User: What are the two sequences, and where do they meet?

Advisor: The target is a DUF3846 domain-containing protein from Bacillota, and the binder is an antibody Fv.

Target: MKILICEPGKHPYEKDIEHTLENLQKIVGGYIQAIYPYDEQVAVICNEDGIFLDLEWNRVVEKYGPIKGTFFICGLDFDDFCDLTDEQIKRYKKRFWNPEMLIPTPDGMIQVVISE

Starting design, heavy chain (HC) then light chain (LC): VH: EVKLHQSGAELVNPGASVKISCKAPGYLFKYFKMEWVKQRPGHGLEWIGEIQPENGKTNYNEKFKDKATFTADTSSNTAYMQLSSLTSDDSAVYYCAKDRLKYWGQGTTVTVSS VL: DIELTQSPSSMYASLGERVTITCKASQDINNRLNWFQQKPGKSPKTLIYHASILMDGVPSRFSGSGSGQDYSLIISSLEFEDMGIYYCLQIYKYPYTFGGGTKLELK

Predicted starting complex, target first:
Amino acid sequence: MKILICEPGKHPYEKDIEHTLENLQKIVGGYIQAIYPYDEQVAVICNEDGIFLDLEWNRVVEKYGPIKGTFFICGLDFDDFCDLTDEQIKRYKKRFWNPEMLIPTPDGMIQVVISE
Amino acid sequence: EVKLHQSGAELVNPGASVKISCKAPGYLFKYFKMEWVKQRPGHGLEWIGEIQPENGKTNYNEKFKDKATFTADTSSNTAYMQLSSLTSDDSAVYYCAKDRLKYWGQGTTVTVSS
Amino acid sequence: DIELTQSPSSMYASLGERVTITCKASQDINNRLNWFQQKPGKSPKTLIYHASILMDGVPSRFSGSGSGQDYSLIISSLEFEDMGIYYCLQIYKYPYTFGGGTKLELK
Repeated sequence: MKILICEPGKHPYEKDIEHTLENLQKIVGGYIQAIYPYDEQVAVICNEDGIFLDLEWNRVVEKYGPIKGTFFICGLDFDDFCDLTDEQIKRYKKRFWNPEMLIPTPDGMIQVVISE
Repeated sequence: EVKLHQSGAELVNPGASVKISCKAPGYLFKYFKMEWVKQRPGHGLEWIGEIQPENGKTNYNEKFKDKATFTADTSSNTAYMQLSSLTSDDSAVYYCAKDRLKYWGQGTTVTVSS
Repeated sequence: DIELTQSPSSMYASLGERVTITCKASQDINNRLNWFQQKPGKSPKTLIYHASILMDGVPSRFSGSGSGQDYSLIISSLEFEDMGIYYCLQIYKYPYTFGGGTKLELK
């Protein structure tokens, strides 16, 4: 399964994985959560408990909010998670290319996009 | 909207068993826990337990461990709860739910005749 | 077992009114609290998970807040379709447990 991995502080990269529960959990570092922030057949997979764990802030994801720790994007069909298309990889690489600094304050989260 | 589909209503005799099915989309079924919940008027909602379909691992509420048995079939994306030794106290609406209770089935009414 | 106490058990409210429903846990549940709505004869519909995160398709007038033992569901401006029973649920420790519910009726 071809996916796009997004680590805190890094540019996203593509990877081929065998999509077993164990492998999905290893990538995110715990139980998985699926988020559907876009109008196409893709899912954002992150750590379900990530915001409560001692993980690095990663990015703000549309309709969901800030994510802690590594997440990945995969394709979606009715029967399983599936490959991203080459076009989707290009788009999501661009969307998540720049790392973000997320600064928690008593009044909320401050997002700073880090361009090169 | 994500939909879980449960089997239809059951009218059963005391002492019998019943098996309720719950079907989910494959991407939601395989990698996420299936939860089971009992609802009765005047008794609120009670969590019966859960199963992880990919590996068959279960967690039962101690109150129901001798009442309910969970199984899952990843080839059909269907989970099952069997209720045994039925009494009038088992008359309720039973729900399946997915992903730590984020998505719910339509419910299955079980009526144990007097 | 972790006990959840909802308040009020029932209430009347007018259209456009701000509604607040509370849920108190018997111990710290570290924001592992869901809110769901149930209409008569219908299945539950989860509105909020992890105390404050809205499910897809839930109107923005719904919000959740709180931490530790004390949590709230807020409807900023009540609409007719918001009538029903609201429940909290903790997913912090086994067994998962439910609040007693809050019945919301139109005044």

Numbering runs sequentially along each chain. Every structure and every binding effect described here is computed; none is measured.

The site combines an oily patch (Leu21, Leu24, Ile32, Phe52, Leu76, Phe81) with acidic residues (Glu48, Asp49, Asp79, Asp80) and the polar or aromatic His19, Tyr31, Gln33 and Tyr36. In the starting model, HC Tyr31 reaches His19, Asp80 and the leucines, HC Lys30 pairs with Asp80, and HC Arg100 and Lys102 pair with the acidic residues near Glu48. On the light chain, Arg32 pairs with Asp49, and Tyr49 hydrogen-bonds to Gln33.

User: Take HC tyrosine 31 to asparagine, HC glutamate 54 to leucine and LC aspartate 56 to tyrosine. What happens?

Advisor: HC Tyr31 packs on Leu21, Leu24 and Phe81 and hydrogen-bonds to Asp80 and the backbone of His19. HC Glu54 bonds to the backbone of Leu21, while LC Asp56 has no steady target contact. Together, the mutations are computed to be strongly unfavorable, and the model no longer settles on a reliable arrangement. Asparagine lacks tyrosine's aromatic ring and leucine cannot replace glutamate's hydrogen bond, which may contribute. The starting design remains the running best.

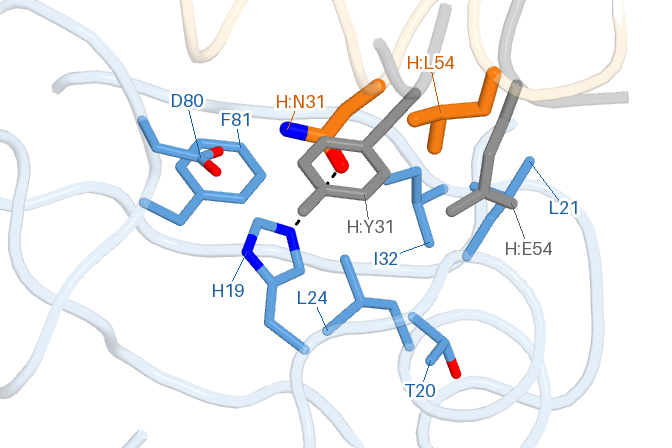
HC tyrosine 31 to asparagine and HC glutamate 54 to leucine, near target His19, Leu21, Leu24 and Asp80; old side chains are gray, new ones orange and target residues blue. Here and below, any dashes link polar atoms that lie close in one sampled model; some don't hold up in repeat predictions, and the text doesn't count them.

User: What about HC phenylalanine 32 to tyrosine with LC tyrosine 49 to leucine?

Advisor: HC Phe32 packs on Ile32 and Phe81, and LC Tyr49 packs on and hydrogen-bonds to Gln33. This design is expected to be a far weaker binder than the running best, again without a dependable pose. Leucine cannot make the bond to Gln33, a plausible part of the loss, but the two mutations are not separated. Neither is kept.

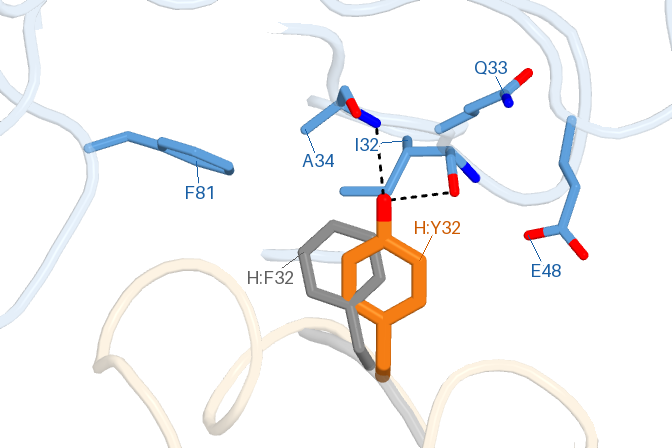
HC phenylalanine 32 to tyrosine, near target Ile32, Gln33, Ala34 and Phe81.

User: Now HC leucine 28 to isoleucine and HC lysine 102 to arginine. Both look conservative.

Advisor: HC Leu28 has no steady contact at this stage, and HC Lys102 forms a salt bridge with Glu48. Predicted binding is weaker, so the running best stands. Arg102 keeps the salt bridge and Ile28 only grazes Tyr36, but HC Pro25 and Tyr27 lose their packing on Phe78. That loss fits the result without showing which mutation causes it.

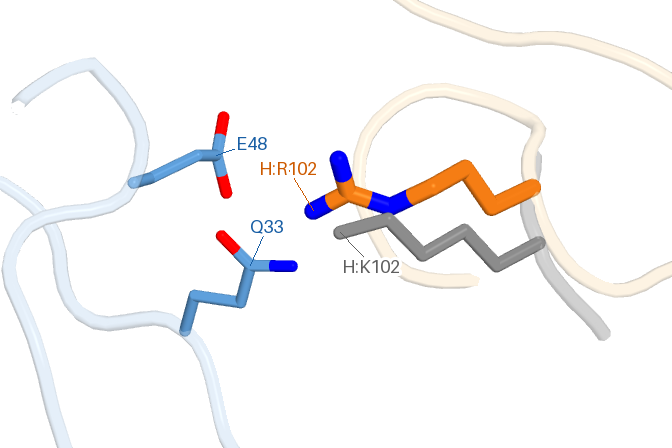
HC lysine 102 to arginine, near target Gln33 and Glu48.

User: Next, HC tyrosine 27 to arginine, HC phenylalanine 32 to leucine and LC asparagine 31 to arginine?

Advisor: HC Tyr27 packs on Leu76, Phe78, Asp80 and Phe81; HC Phe32 on Ile32 and Phe81; LC Asn31 on Phe52. The modelled interaction gets stronger, and all three mutations carry forward as the new running best. Arg27 now lies against Tyr36, Leu32 makes only slight contact with Tyr31 and Ile32, and LC Arg31 still packs on Phe52. HC Leu28 gains packing on Asp80 and Phe81, which may offset contacts lost nearby. No single mutation can claim the gain.

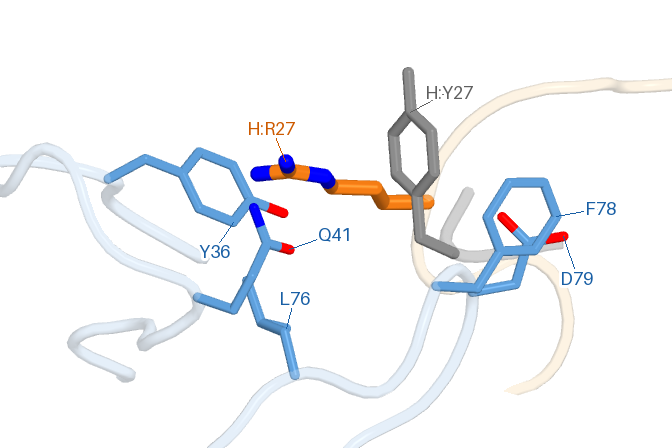
HC tyrosine 27 to arginine, with the old binder laid onto the new pose, near target Tyr36, Leu76, Phe78 and Asp79.

User: From there, HC leucine 32 to phenylalanine, HC lysine 33 to alanine and LC asparagine 30 to tyrosine?

Advisor: HC Leu32 has only light contact with Tyr31 and Ile32. HC Lys33 packs on Tyr31 and hydrogen-bonds to it through its own backbone, and LC Asn30 grazes Phe52. The set is expected to hurt, and the running best is unchanged. Phe32 does pack on Ile32, but Ala33 loses Tyr31, as does HC Asp99, and LC Tyr49 loses its bond to Gln33. Alanine's small size probably explains the missing packing at position 33.

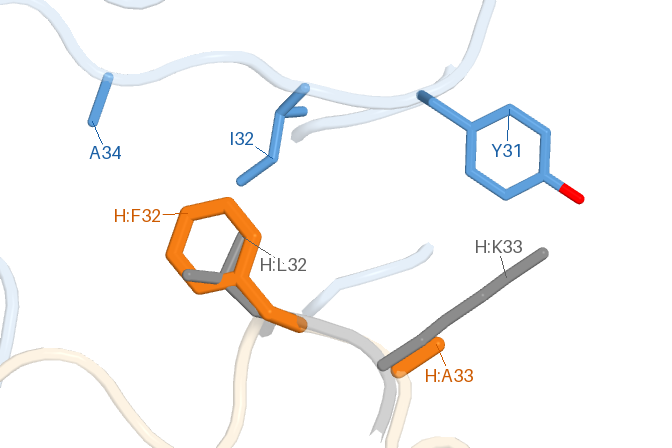
HC leucine 32 to phenylalanine and HC lysine 33 to alanine, near target Tyr31, Ile32 and Ala34.

User: How about HC glycine 26 to asparagine, HC tyrosine 31 to valine and HC lysine 102 to glutamate?

Advisor: HC Gly26 grazes Asp79; HC Tyr31 bonds to His19 and Asp80 and packs on the surrounding oily residues; HC Lys102 pairs with Glu48. Against the running best, predicted binding is much weaker, with no trustworthy pose. Glu102 would set a negative charge near Glu48, and Val31 cannot hydrogen-bond through its side chain. Either could matter, and none of the three is kept.

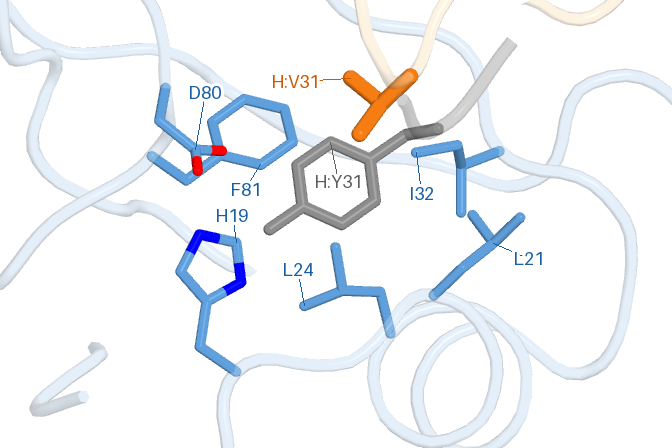
HC tyrosine 31 to valine, near target His19, Leu21, Leu24, Ile32 and Asp80.

User: And HC arginine 27 to tyrosine with HC leucine 28 to phenylalanine?

Advisor: HC Arg27 packs on Tyr36. HC Leu28 packs on Asp80 and Phe81 and shares a backbone hydrogen bond with Asp79. The pair is computed to be unfavorable, so both residues stay as they are. Tyr27 actually touches more of the target, including Leu76, Phe78 and Phe81, but Phe28 is left merely grazing Tyr36. The lost contacts at position 28 may outweigh the gains at 27.

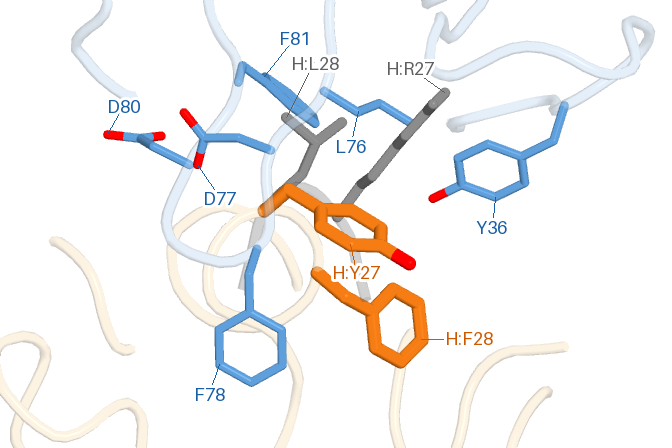
HC arginine 27 to tyrosine and HC leucine 28 to phenylalanine, with the old binder laid onto the new pose, near target Tyr36, Leu76, Phe78, Asp80 and Phe81.

User: Try HC leucine 28 to isoleucine again, this time with LC asparagine 30 to proline.

Advisor: HC Leu28 makes the contacts just described, and LC Asn30 only brushes Phe52. This design is expected to be a stronger binder, and both mutations join the running best. Ile28 keeps the backbone bond with Asp79 and the packing on Phe81, though not on Asp80; Pro30 still brushes Phe52. With so little gained in contacts, the interface does not explain the improvement.

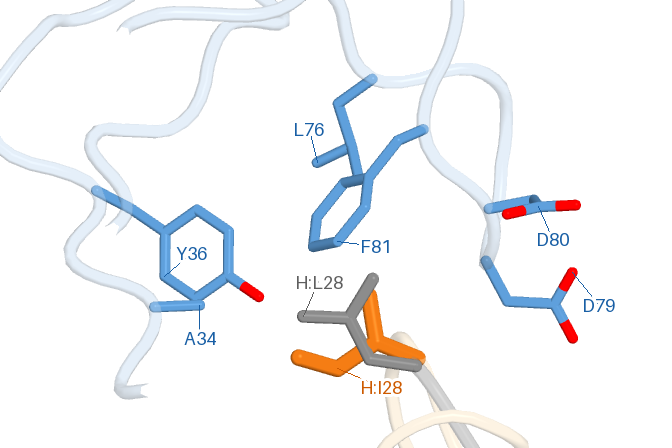
HC leucine 28 to isoleucine, near target Tyr36, Leu76, Asp79, Asp80 and Phe81.

User: Then HC isoleucine 28 to lysine, LC arginine 31 to lysine and LC tyrosine 49 to histidine?

Advisor: HC Ile28 packs on Phe81, LC Arg31 packs on Phe52, and LC Tyr49 hydrogen-bonds to Gln33. The combination is expected to hurt badly, and the predicted pose becomes unreliable. Lysine puts a charge where an oily side chain meets Phe81, a possible factor, though the three changes cannot be untangled. The running best stays.

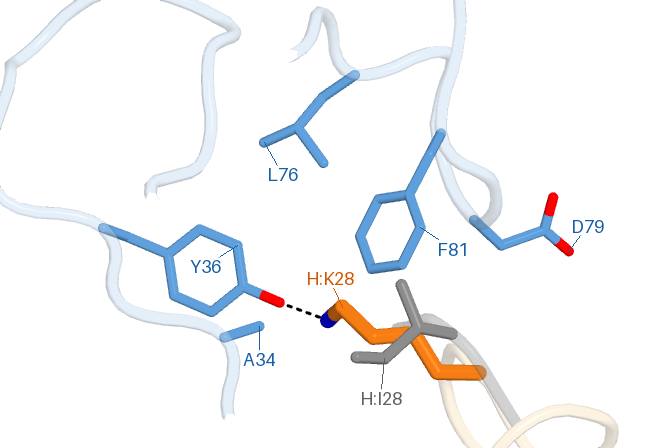
HC isoleucine 28 to lysine, near target Tyr36, Leu76, Asp79 and Phe81.

User: What do HC arginine 27 to isoleucine and HC phenylalanine 29 to methionine do?

Advisor: HC Arg27 packs on Tyr36 and Leu76, while HC Phe29 has no steady target contact. The modelled interaction gets much weaker and the pose cannot be trusted, so neither mutation is kept. Isoleucine is shorter than arginine and uncharged, which may count against it; what Met29 contributes is unclear.

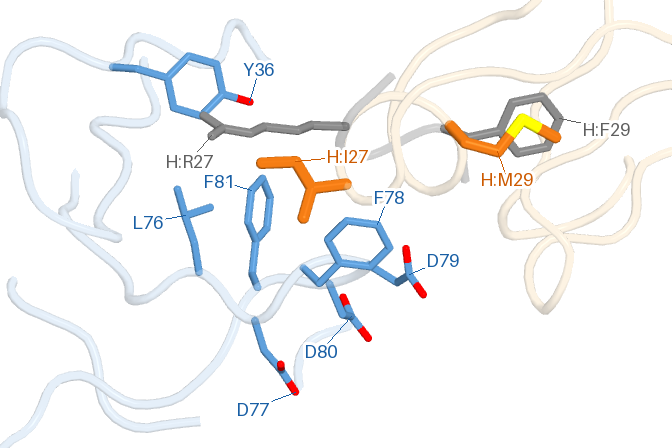
HC arginine 27 to isoleucine and HC phenylalanine 29 to methionine, near target Tyr36, Leu76, Phe78 and Phe81.

User: And HC phenylalanine 29 to tyrosine plus HC arginine 100 to lysine?

Advisor: HC Phe29 still has no steady contact; HC Arg100 packs on Tyr31 and pairs with Glu48 and Asp49. Predicted binding is far weaker than for the running best, which holds, and no reliable pose emerges. Lysine keeps the positive charge, so charge alone does not account for the drop, and the contacts leave the cause open.

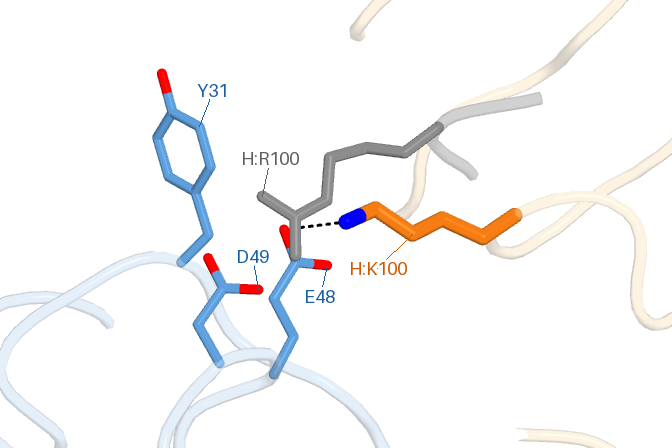
HC arginine 100 to lysine, near target Tyr31, Glu48 and Asp49.

User: Now HC leucine 32 to phenylalanine again, with LC arginine 31 to glycine?

Advisor: HC Leu32 only grazes Tyr31 and Ile32, and LC Arg31 packs on Phe52. The pair is computed to be favorable, and both mutations enter the running best. Phe32 packs on Ile32, as an aromatic side chain can, while Gly31 barely meets Phe52. HC Ile28 also gains packing on Asp79 and Asp80 but gives up its backbone bond, and HC Arg27 no longer packs on Tyr36. The firmer contact with Ile32 is a likely contributor, not a proven one.

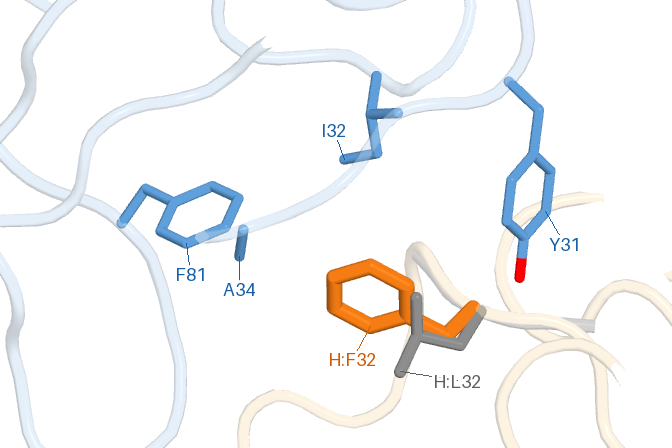
HC leucine 32 to phenylalanine, near target Tyr31, Ile32, Ala34 and Phe81.

User: What if HC isoleucine 28 becomes phenylalanine, HC phenylalanine 32 becomes tyrosine and LC isoleucine 53 becomes leucine?

Advisor: HC Ile28 packs on Leu76, Asp79, Asp80 and Phe81; HC Phe32 packs on Ile32; LC Ile53 grazes Ile51. This design is expected to be a much weaker binder, and the running best is untouched. Phe28 keeps its predecessor's contacts and adds Tyr36, but Tyr32 only skims Ile32 and Ala34, and LC Leu53 touches nothing steadily. Tyrosine's added polarity may suit Ile32 poorly, though the contacts do not explain so large a drop.

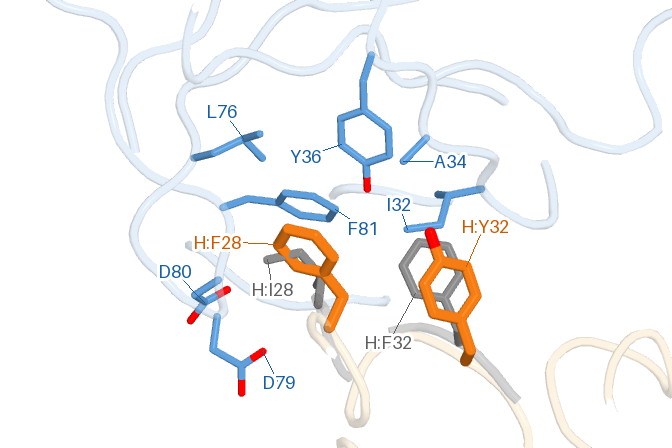
HC isoleucine 28 to phenylalanine and HC phenylalanine 32 to tyrosine, near target Ile32, Ala34, Tyr36, Leu76 and Phe81.

User: Consider HC phenylalanine 32 to glutamine and LC tyrosine 49 to tryptophan.

Advisor: HC Phe32 packs on Ile32, and LC Tyr49 hydrogen-bonds to Gln33. Together the changes are computed to be strongly unfavorable, and neither is adopted. Gln32 has no steady contact, and Trp49 merely brushes Glu48, losing Gln33. Swapping an oily ring for a polar chain beside Ile32 is a plausible cause, alongside the lost bond.

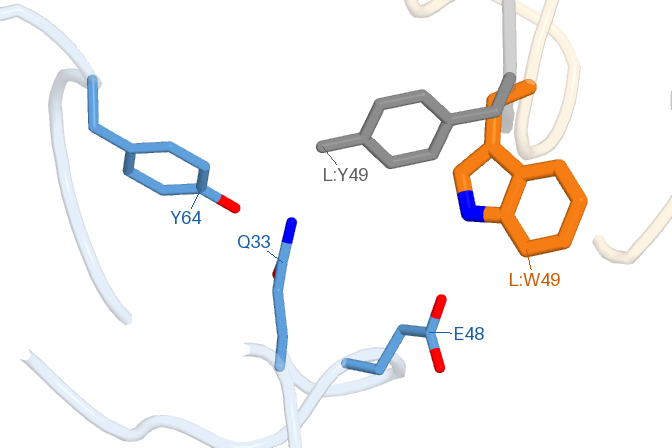
LC tyrosine 49 to tryptophan, near target Gln33, Glu48 and Tyr64.

User: And HC lysine 33 to threonine with LC isoleucine 53 to asparagine?

Advisor: HC Lys33 packs on Tyr31 and bonds to it through its backbone; LC Ile53 only grazes Ile51. Predicted binding is weaker, so the running best does not change. Thr33 and Asn53 both lack steady contacts, and HC Asp99 loses its bond to Tyr31, although LC Arg32 gains a salt bridge with Asp49. Threonine's shorter side chain probably cannot cover Tyr31 as lysine does.

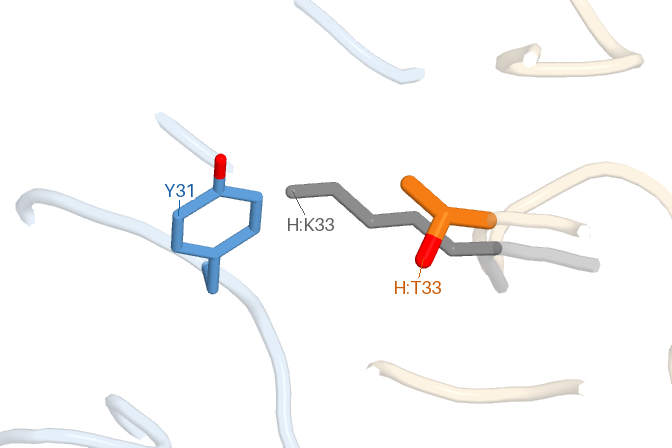
HC lysine 33 to threonine, near target Tyr31.

User: Which design leads overall, and how does it differ from the start?

Advisor: The best is the running best that includes HC Phe32 and LC Gly31. Relative to the start it has HC Arg27 and Ile28 and LC Pro30 and Gly31; HC position 32 is back to its original phenylalanine. It is predicted to bind far more strongly than the starting design.

Final design, HC then LC: VH: EVKLHQSGAELVNPGASVKISCKAPGRIFKYFKMEWVKQRPGHGLEWIGEIQPENGKTNYNEKFKDKATFTADTSSNTAYMQLSSLTSDDSAVYYCAKDRLKYWGQGTTVTVSS VL: DIELTQSPSSMYASLGERVTITCKASQDIPGRLNWFQQKPGKSPKTLIYHASILMDGVPSRFSGSGSGQDYSLIISSLEFEDMGIYYCLQIYKYPYTFGGGTKLELK

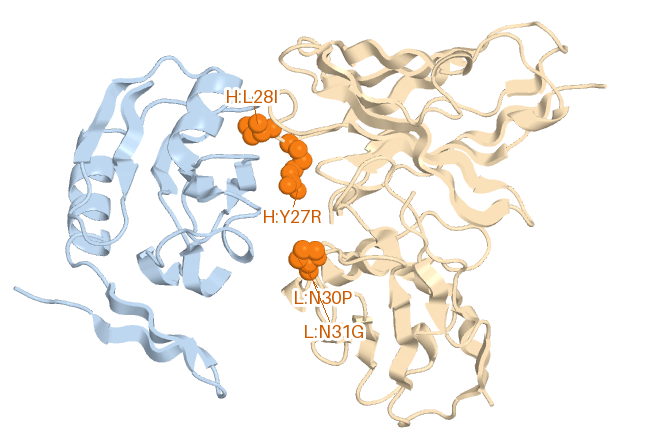
The whole final complex, with the target pale blue, the binder pale orange and the side chains that differ from the start shown as orange spheres.

User: So what does this target want from a binder?

Advisor: The predictions favor a heavy chain that does most of the work. Position 31 appears to need tyrosine, which combines an aromatic surface for Leu21, Leu24 and Phe81 with hydrogen bonds to His19 and Asp80; asparagine and valine both fail in company. Position 32 favors phenylalanine against Ile32. Leucine is tolerated in one improved design, while tyrosine and glutamine appear only in much weaker ones.

At position 28, isoleucine serves best in the later designs, and lysine and phenylalanine fare poorly alongside other changes. Arginine is the best choice tried at 27, though it makes no steady contact in the final model, so its benefit remains unexplained. Lysine at 33 covers Tyr31 better than alanine or threonine.

Near Glu48 and Asp49, keep positive charge at HC 100 and 102 and avoid a negative one, but do not assume that arginine and lysine are interchangeable. HC Glu54, bonded to the backbone of Leu21, is also worth keeping. HC Phe29 deserves caution: both replacements accompany large predicted losses despite its lack of steady target contact.

On the light chain, keep Tyr49 for Gln33; leucine, histidine and tryptophan all appear in much weaker designs. Positions 30 and 31 accept proline and glycine, so heavy contact with Phe52 there seems unnecessary. Because every design combines mutations, these preferences are leads to test one at a time.